Single mutations in a nanobody facing a DUF86 domain-containing protein

An aspartate on a helix of the target gave this site its character: it offered a negative charge to a lysine of the binder, while greasy side chains lay close by. The target was a DUF86 domain-containing protein, and the sequence shown may be one domain of it. The binder was a nanobody, a single antibody domain with three variable loops (CDR1 to CDR3) on a framework. All structures and outcomes described here were computed, not measured in a laboratory.

Target sequence: MRKDPEVFLAHILESIDLIEGYSAGKTREEFVESRQLQDAIIRRIEIIGEAVKNLPEDFKRNHPEIAWQKVAGMRDVLIHQYFGVDLALTWDVIQSDIPDLKRYISRIREGRK
Starting nanobody sequence: QVQLQESGGGLVQPGGSLRLSCAASGDISSIKFLGWYRQSPGKQRELVATIFNDDSTFHVYSVKGRFTISRENAKNAWYLQMNSLKPEDTGVYYCHAFLKDRPQSWGQGTQVTVSS

Predicted complex (target, then binder):
């Protein structure tokens, strides 16, 4: 039974909303100094990547405006096995790549209504 | 296993350009994505750029607009085009292949020196 893409799109948007809520009103310095904030955001990025991996391949092929491989691999780029978390890059991802992803996913969901 | 071999490093004046190459051999199909890292004297190795199999990329802020990661699938090769080089870009540059559920694969490094 093929899984409904809507479930995974909703999971992606939920995790994005949480990232935005966690980081709202925070400075880059506050992020760097808060392990709790770092862990919460990284966890949401992992969930986003897993949701993308569960999307049907034909669905992803029909939406080439999203860099699906980059989204799925985002956690692995940010968390290096030997060097730990790249905090500066993680902050940049929150400020640019995450808002872009929100815009694209929201547009796709609106088109499905 | 995947073997990586870097080339193209050297001495260049500020404002100059270099193109680094990374040739891969062995189990190429196991590579999920590839990145360039650099290590300046006295600092930790840091990411410079990453390219995924759909050609999407990350570039760190300090090199955006100056460096471009790319790949040539027919040659199992990846490249880092470095323009407008600055002294702070000096370091050893490493090619890194991310392999799912396996030990990571690194090249030996190639020296880039930017000085007058």
């Amino acid at each position: 039974m093929r899984k409904d893409p809507e479930v995974f799109l909703a999971h992606i948007l939920e995790s994005i909303d949480l990232i935005e809520g966690y980081s709202a009103g925070k400075t880059r310095e506050e992020f760097v100094e808060s392990r709790q904030l770092q862990d919460a955001i990284i966890r949401r990025i992992e969930i986003i990547g897993e949701a993308v991996k569960n999307l049907p391949e034909d669905f992803k092929r029909n939406h080439p405006e999203i860099a699906w491989q980059k989204v799925a691999g985002m956690r692995d780029v940010l968390i290096h096995q030997y060097f730990g978390v790249d905090l500066a890059l993680t902050w940049d991802v929150i400020q640019s790549d995450i808002p872009d992803l929100k815009r694209y996913i929201s547009r796709i969901r609106e088109g499905r209504k | 296993q995947v073997q990586l071999q870097e080339s193209g490093g050297g001495l260049v004046q500020p404002g100059g350009s270099l193109r680094l190459s990374c040739a891969a051999s062995g189990d190429i199909s196991s590579i999920k994505f590839l990145g360039w890292y650099r290590q300046s004297p006295g600092k930790q190795r840091e990411l410079v750029a990453t390219i995924f199999n759909d050609d999407s990329t990350f570039h760190v802020y300090s090199v955006k607009g100056r460096f471009t990661i790319s790949r040539e699938n027919a040659k199992n090769a990846w490249y880092l085009q470095m323009n407008s080089l600055k002294p702070e870009d000096t370091g050893v540059y490493y090619c890194h292949a991310f392999l799912k559920d396996r030990p990571q694969s690194w090249g030996q490094g190639t020296q880039v020196t930017v000085s007058s």

Residues were numbered sequentially along each chain. The aspartate was the target's Asp76, and its partner was the binder's Lys32 in CDR1. Next to Lys32, Phe33 lay against Asp76 and Val77. In CDR2, Phe52 and Phe58 covered much of the helical surface around Lys70, Gly73, Met74 and Val77, Ser56 touched Lys70, and Asp54 and Thr57 made hydrogen bonds. Phe98 in CDR3 touched Asp76, while the framework residues Tyr37, Arg45 and Trp106 met the target's Phe83. This nanobody was the first baseline. Each candidate carried one mutation, and it became the new baseline only if it was predicted to bind better.

1. The first candidate carried p.Phe33Lys. In CDR1 of the baseline, Phe33 rested against the target's Asp76 and Val77. The candidate came out far behind in the prediction, and the model could not place Lys33 with confidence. Asp76 might have welcomed a positive charge, but a charged chain was probably a poor substitute for an aromatic ring beside Val77.

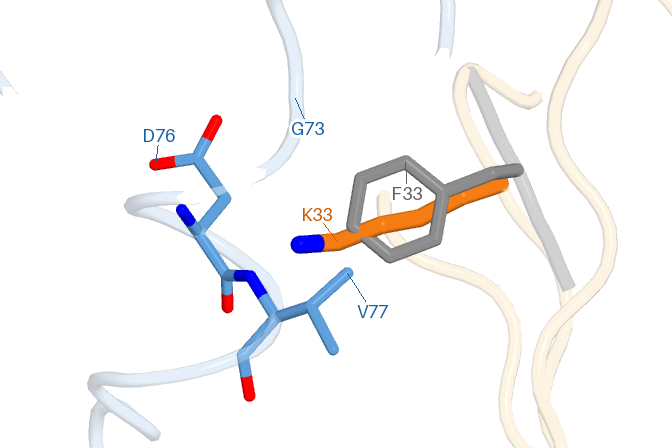
Close-up of p.Phe33Lys laid onto the earlier pose, with the old side chain gray, the new one orange and the target's Gly73, Asp76 and Val77 blue. Each close-up shows one of several predicted models, with close polar atoms joined by dashes; the text goes by what most predictions agree on, which may be fewer bonds.

2. The next mutation was p.Phe58Asn, in CDR2. Phe58 touched Lys70, Met74, Val77 and Val93 of the target, a largely greasy surface. The calculation strongly disfavored the change, and no trustworthy position emerged for Asn58. A small, polar side chain likely gave this surface too little to hold.

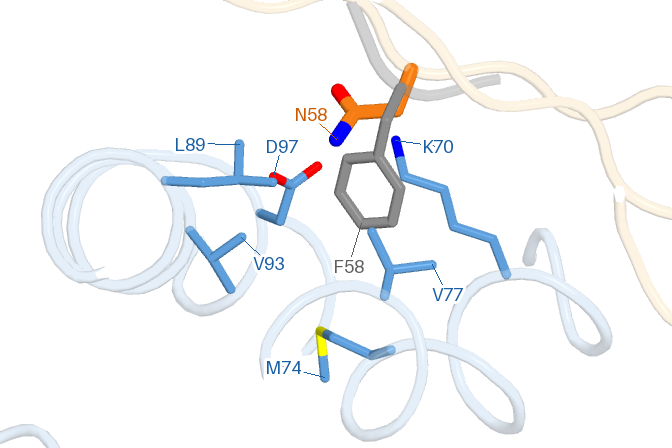
Close-up of p.Phe58Asn laid onto the earlier pose, near the target's Lys70, Met74, Val77, Leu89, Val93 and Asp97.

3. This candidate returned to CDR1 with p.Phe33Ile, again replacing the ring that lay on Asp76 and Val77. It was predicted to bind worse, so the baseline was kept. Ile33 still met Val77 and now Gly73, but the contact with Asp76 was gone, as was the one between the binder's Phe58 and Val77. Isoleucine is greasy but not aromatic, and the loss of the flat ring may have mattered.

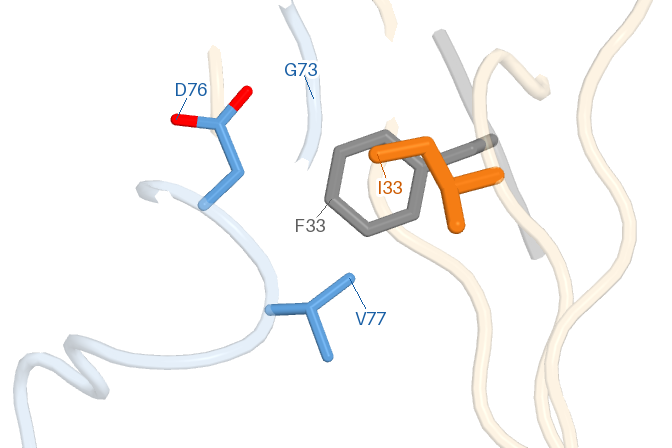
Close-up of p.Phe33Ile near the target's Gly73, Asp76 and Val77.

4. The mutation here was p.Asp54Ile, in CDR2. The side chain of Asp54 hydrogen-bonded to the backbone of the target's Gln69 and also lay against that residue. The candidate was far inferior by the score, with Ile54 left in no reliable position. Isoleucine's side chain cannot form a hydrogen bond, which probably explains much of the loss.

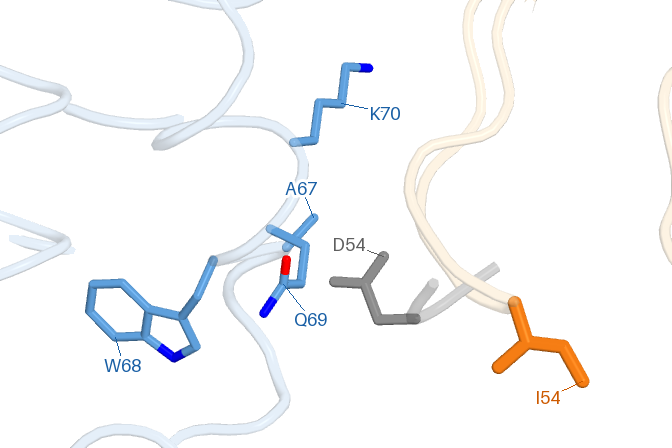
Close-up of p.Asp54Ile laid onto the earlier pose, near the target's Ala67, Trp68, Gln69 and Lys70.

5. With p.Phe33Trp, one aromatic residue replaced another at the CDR1 position facing Asp76 and Val77. The mutation was predicted to be very harmful. The model gave no dependable placement for Trp33, so the contacts say little about the cause; the larger ring system may simply have been too big for the space.

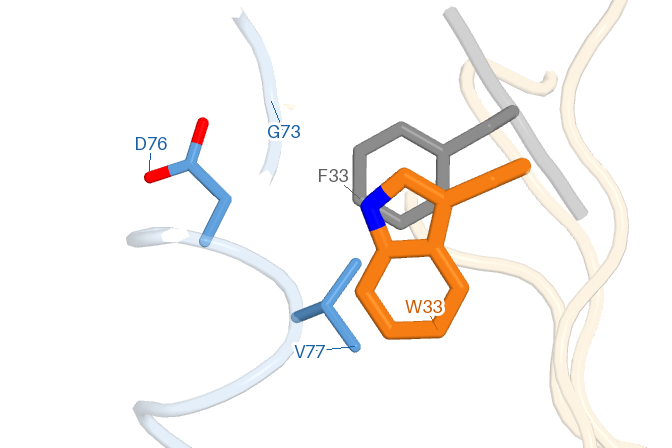
Close-up of p.Phe33Trp near the target's Gly73, Asp76 and Val77.

6. Next came p.Phe52Gln. In CDR2, Phe52 covered the target's Gln69, Lys70, Gly73 and Val77. The candidate was predicted to bind much worse, and the modelled position of Gln52 was not reliable. Glutamine is polar and has no ring, so it was probably a weak replacement for a broad, greasy contact.

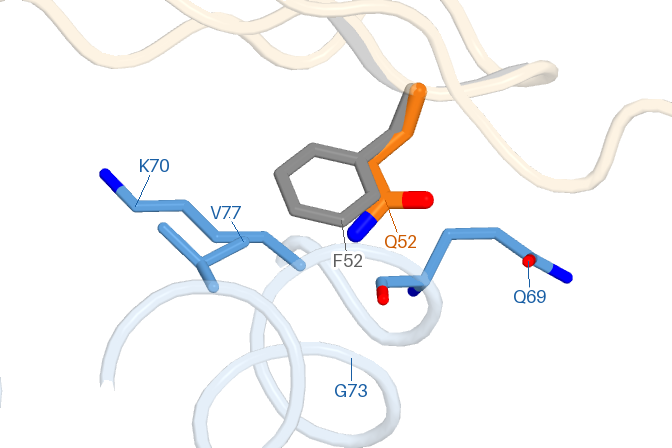
Close-up of p.Phe52Gln laid onto the earlier pose, near the target's Gln69, Lys70, Gly73 and Val77.

7. This candidate carried p.Gln104Glu, in CDR3. Gln104 had no lasting contact with the target. The mutation came out ahead in the prediction, and the candidate became the new baseline. Glu104 formed a hydrogen bond with the target's His80 and lay against it. The negative charge may have suited histidine, which can carry a positive one.

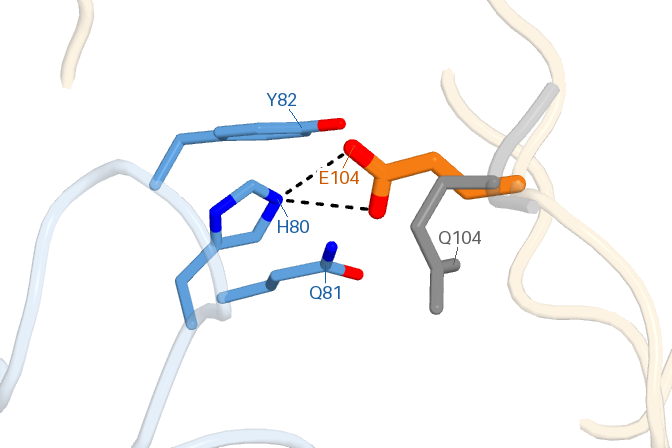
Close-up of p.Gln104Glu near the target's His80, Gln81 and Tyr82.

8. On the baseline with Glu104, p.Asp54Glu kept the negative charge in CDR2 but lengthened the side chain that bonded to the backbone of Gln69. The calculation disfavored it by a wide margin, and Glu54 had no well-defined place in the model. Since the charge was unchanged, the extra length was the likely problem.

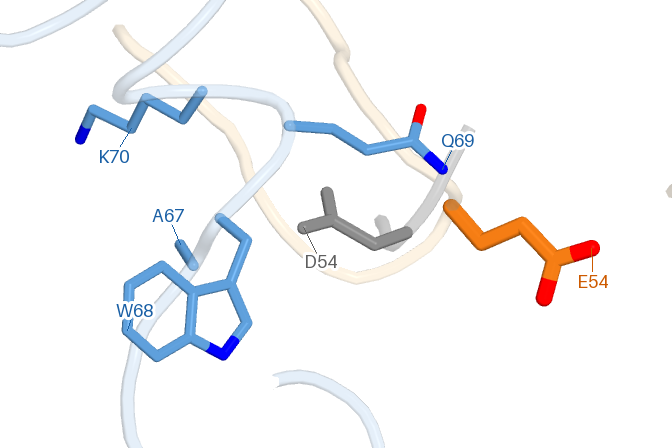
Close-up of p.Asp54Glu laid onto the earlier pose, near the target's Ala67, Trp68, Gln69 and Lys70.

9. The mutation p.Thr50Arg changed a CDR2 residue that made only slight contact with the target's Val77. The candidate fell far behind in the prediction, and the model was unsure where Arg50 belonged. A long, charged side chain was probably out of place beside a valine.

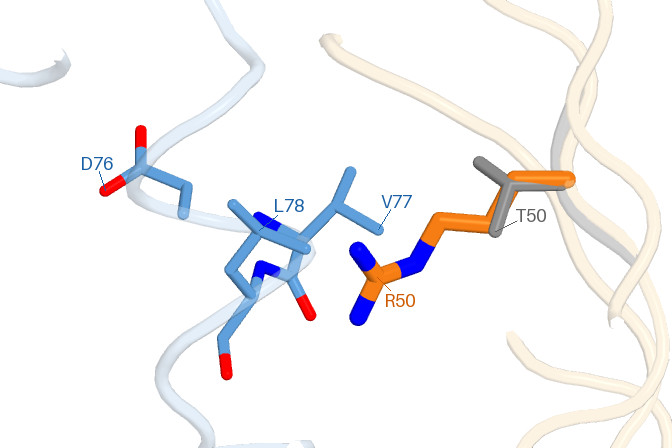
Close-up of p.Thr50Arg laid onto the earlier pose, near the target's Asp76, Val77 and Leu78.

10. Here p.Phe52Leu exchanged the CDR2 ring over Gln69, Lys70, Gly73 and Val77 for a smaller greasy side chain. It was predicted to bind far worse. Leu52 only grazed Gln69 and Lys70 and no longer reached Gly73 or Val77, and the binder's Asp54 lost its hydrogen bond to Gln69. Leucine was likely too small to cover the same area.

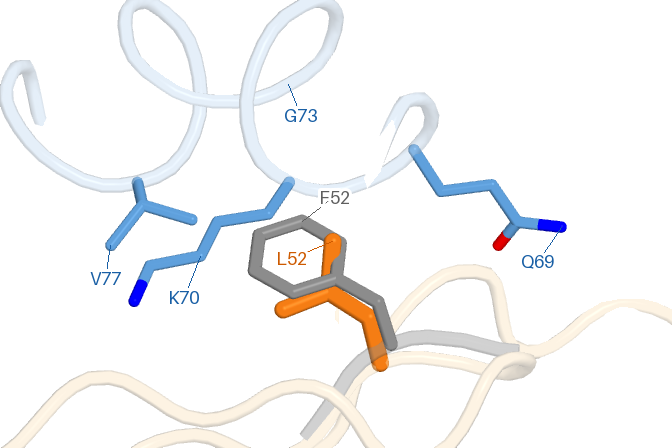
Close-up of p.Phe52Leu near the target's Gln69, Lys70, Gly73 and Val77.

11. The same exchange was then made at the other CDR2 phenylalanine, as p.Phe58Leu. Phe58 touched Lys70, Met74, Val77 and Val93. This candidate was superior by the score and replaced the baseline, which now held both Glu104 and Leu58. Leu58 kept Lys70 and Met74, gave up Val77 and Val93, and gained Leu89. A smaller greasy side chain may have fitted better here, though the contact changes alone do not prove it.

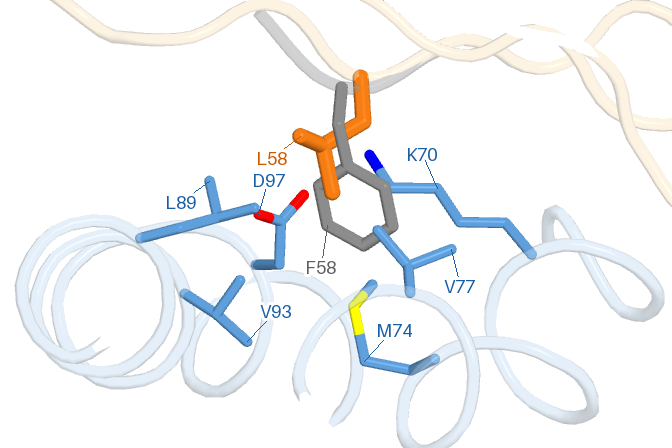
Close-up of p.Phe58Leu near the target's Lys70, Met74, Val77, Leu89, Val93 and Asp97.

12. In p.Thr57Tyr, the residue before Leu58 was enlarged. Thr57 used its backbone, not its side chain, to hydrogen-bond with the target's Lys70. The mutation was predicted to be harmful. The backbone bond survived, but the neighboring Leu58 exchanged Met74 and Leu89 for Val77, and Thr50 also moved onto Val77. The bulk of tyrosine may have disturbed its neighbor.

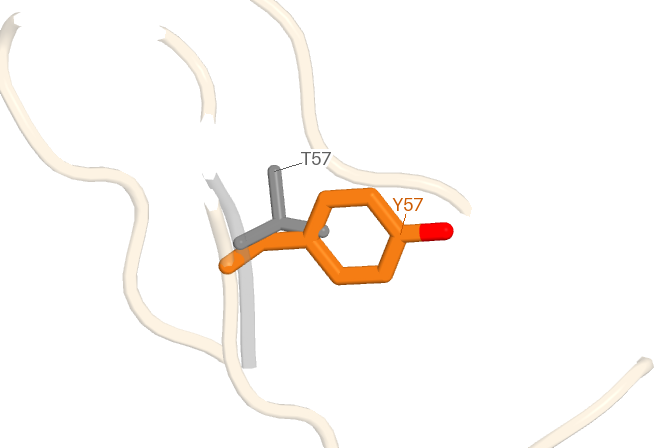
Close-up of p.Thr57Tyr, with no target residue close enough to be drawn.

13. The same position was then given a negative charge by p.Thr57Asp, with the backbone bond to Lys70 again the contact at stake. The candidate was inferior by the score. That bond remained, while Leu58 gained Val77 and lost Leu89. The shift at Leu58 may have contributed, but the contacts do not fully explain the result.

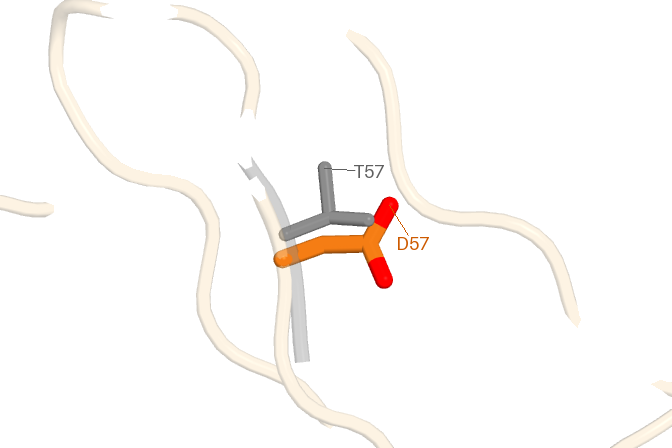
Close-up of p.Thr57Asp, with no target residue close enough to be drawn.

14. With p.Asp54Tyr, a large aromatic residue replaced the CDR2 aspartate bonded to Gln69. The prediction put it far behind the baseline. Tyr54 made no lasting contact with the target; the binder's Asn53 touched Gln69 instead, and Leu58 lost Met74. Tyrosine was probably too bulky to take over the role of a short, charged side chain.

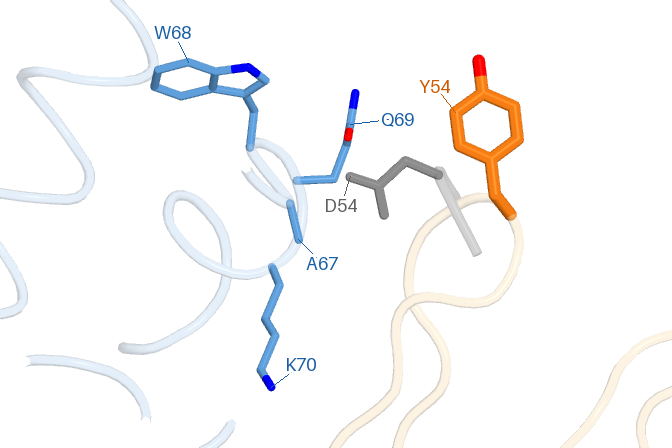
Close-up of p.Asp54Tyr near the target's Ala67, Trp68, Gln69 and Lys70.

15. The mutation p.Leu58Ala trimmed the side chain that met Lys70, Met74 and Leu89. The candidate was predicted to bind much worse, and the model reached no firm placement for Ala58. Alanine is greasy but very small, and it likely left this surface poorly covered.

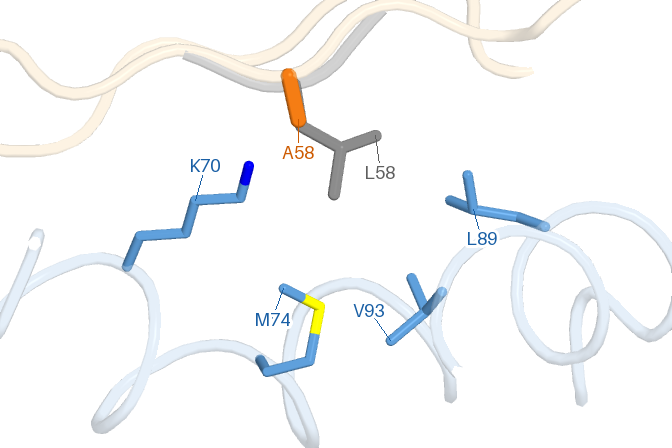
Close-up of p.Leu58Ala laid onto the earlier pose, near the target's Lys70, Met74, Leu89 and Val93.

16. Here p.Asp54Lys reversed the charge of the residue that bonded to the backbone of Gln69. The calculation disfavored this heavily, and the position of Lys54 remained uncertain. Lysine is both longer than aspartate and opposite in charge, and either difference could have cost the original contact.

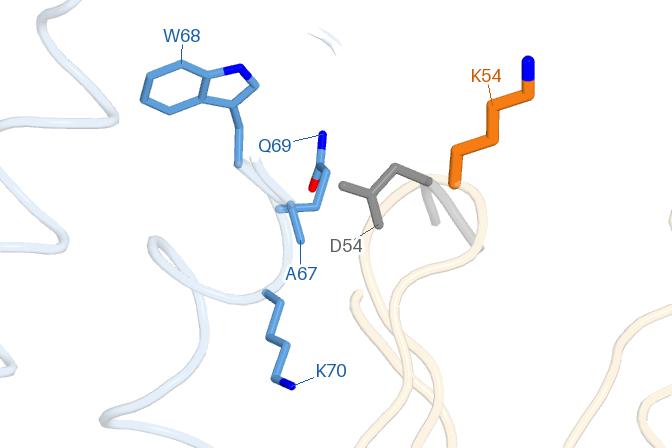
Close-up of p.Asp54Lys laid onto the earlier pose, near the target's Ala67, Trp68, Gln69 and Lys70.

17. The candidate p.Thr50Phe placed a ring where threonine had only brushed Val77. It was predicted to be very harmful, even though Phe50 made a fuller contact with Val77 and the binder's Phe33 gained Gly73. Leu58 lost Met74 in return. The added bulk probably disturbed the surroundings more than the new contact helped.

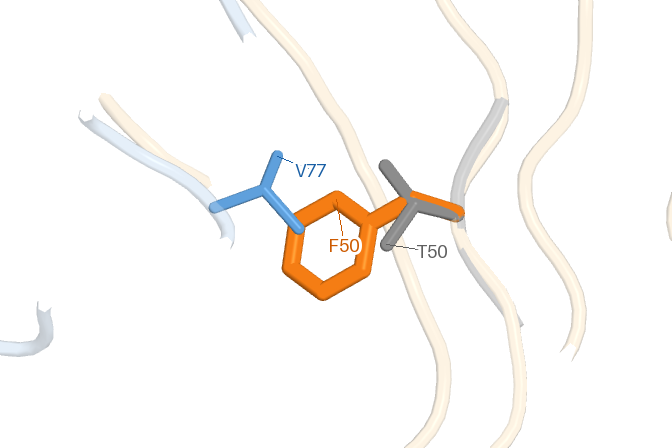
Close-up of p.Thr50Phe near the target's Val77.

18. In p.Phe52Tyr, the ring over Gln69, Lys70, Gly73 and Val77 was kept and a hydroxyl group was added. The candidate ranked far behind, so the baseline stayed in place. Tyr52 still touched Gln69, Lys70 and Val77 but not Gly73, and Leu58 lost Met74. The added polar group may have been unwelcome in this greasy contact.

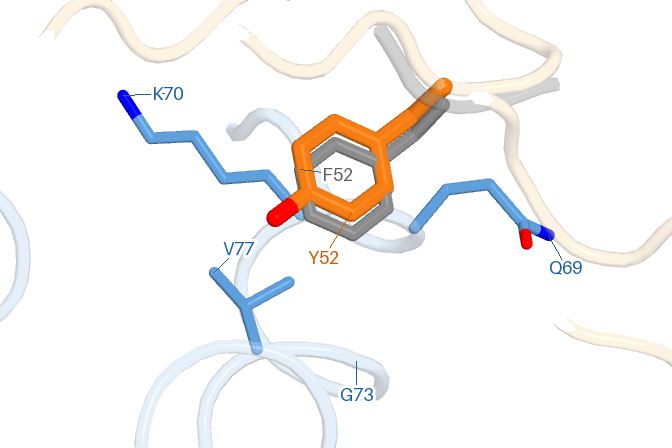
Close-up of p.Phe52Tyr near the target's Gln69, Lys70, Gly73 and Val77.

The best design overall was therefore the nanobody with p.Gln104Glu + p.Phe58Leu. It was predicted to bind far better than the starting nanobody, and confidence in its modelled interface was moderate.

Final nanobody sequence: QVQLQESGGGLVQPGGSLRLSCAASGDISSIKFLGWYRQSPGKQRELVATIFNDDSTLHVYSVKGRFTISRENAKNAWYLQMNSLKPEDTGVYYCHAFLKDRPESWGQGTQVTVSS

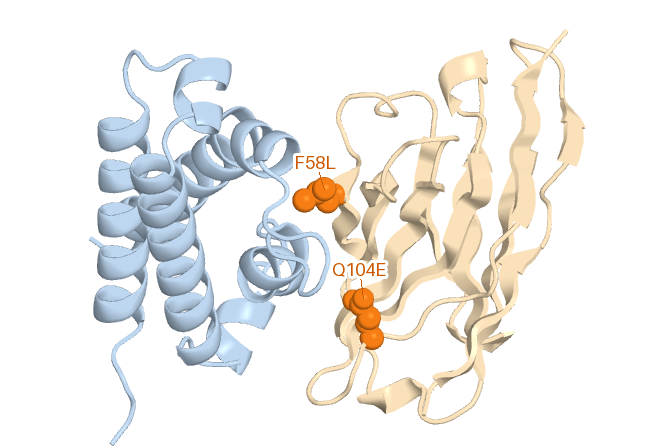
The whole final complex, with the target pale blue, the binder pale orange and the side chains that differ from the start shown as orange spheres.

What this target wants from a binder, as far as the predictions go, is a precise greasy surface with a few well-placed polar contacts. At position 52, they favored phenylalanine: leucine, glutamine and tyrosine all fell far behind, so both the ring and its greasy character seemed to count. Phenylalanine was also favored at position 33, over isoleucine, lysine and tryptophan. Position 58 called for a greasy side chain of middling size, with leucine ahead of phenylalanine, and asparagine and alanine both poor choices.

The polar positions were just as particular. At position 54, the predictions favored aspartate, whose short, charged side chain reached the backbone of Gln69; even glutamate was a poor stand-in. At position 104, glutamate was favored over glutamine, probably for its contact with His80. Threonine was the better choice at position 57, although the backbone bond to Lys70 survived both changes there, and at position 50, where large side chains did badly.

Lys32, paired with Asp76, and the residues around Phe83, namely Tyr37, Arg45 and Trp106, were never varied. Their contacts suggest they are worth keeping, but their importance was not tested. The predictions advise against adding bulk or charge in CDR2 merely to gain a contact, since a new contact at one position often came with losses at another.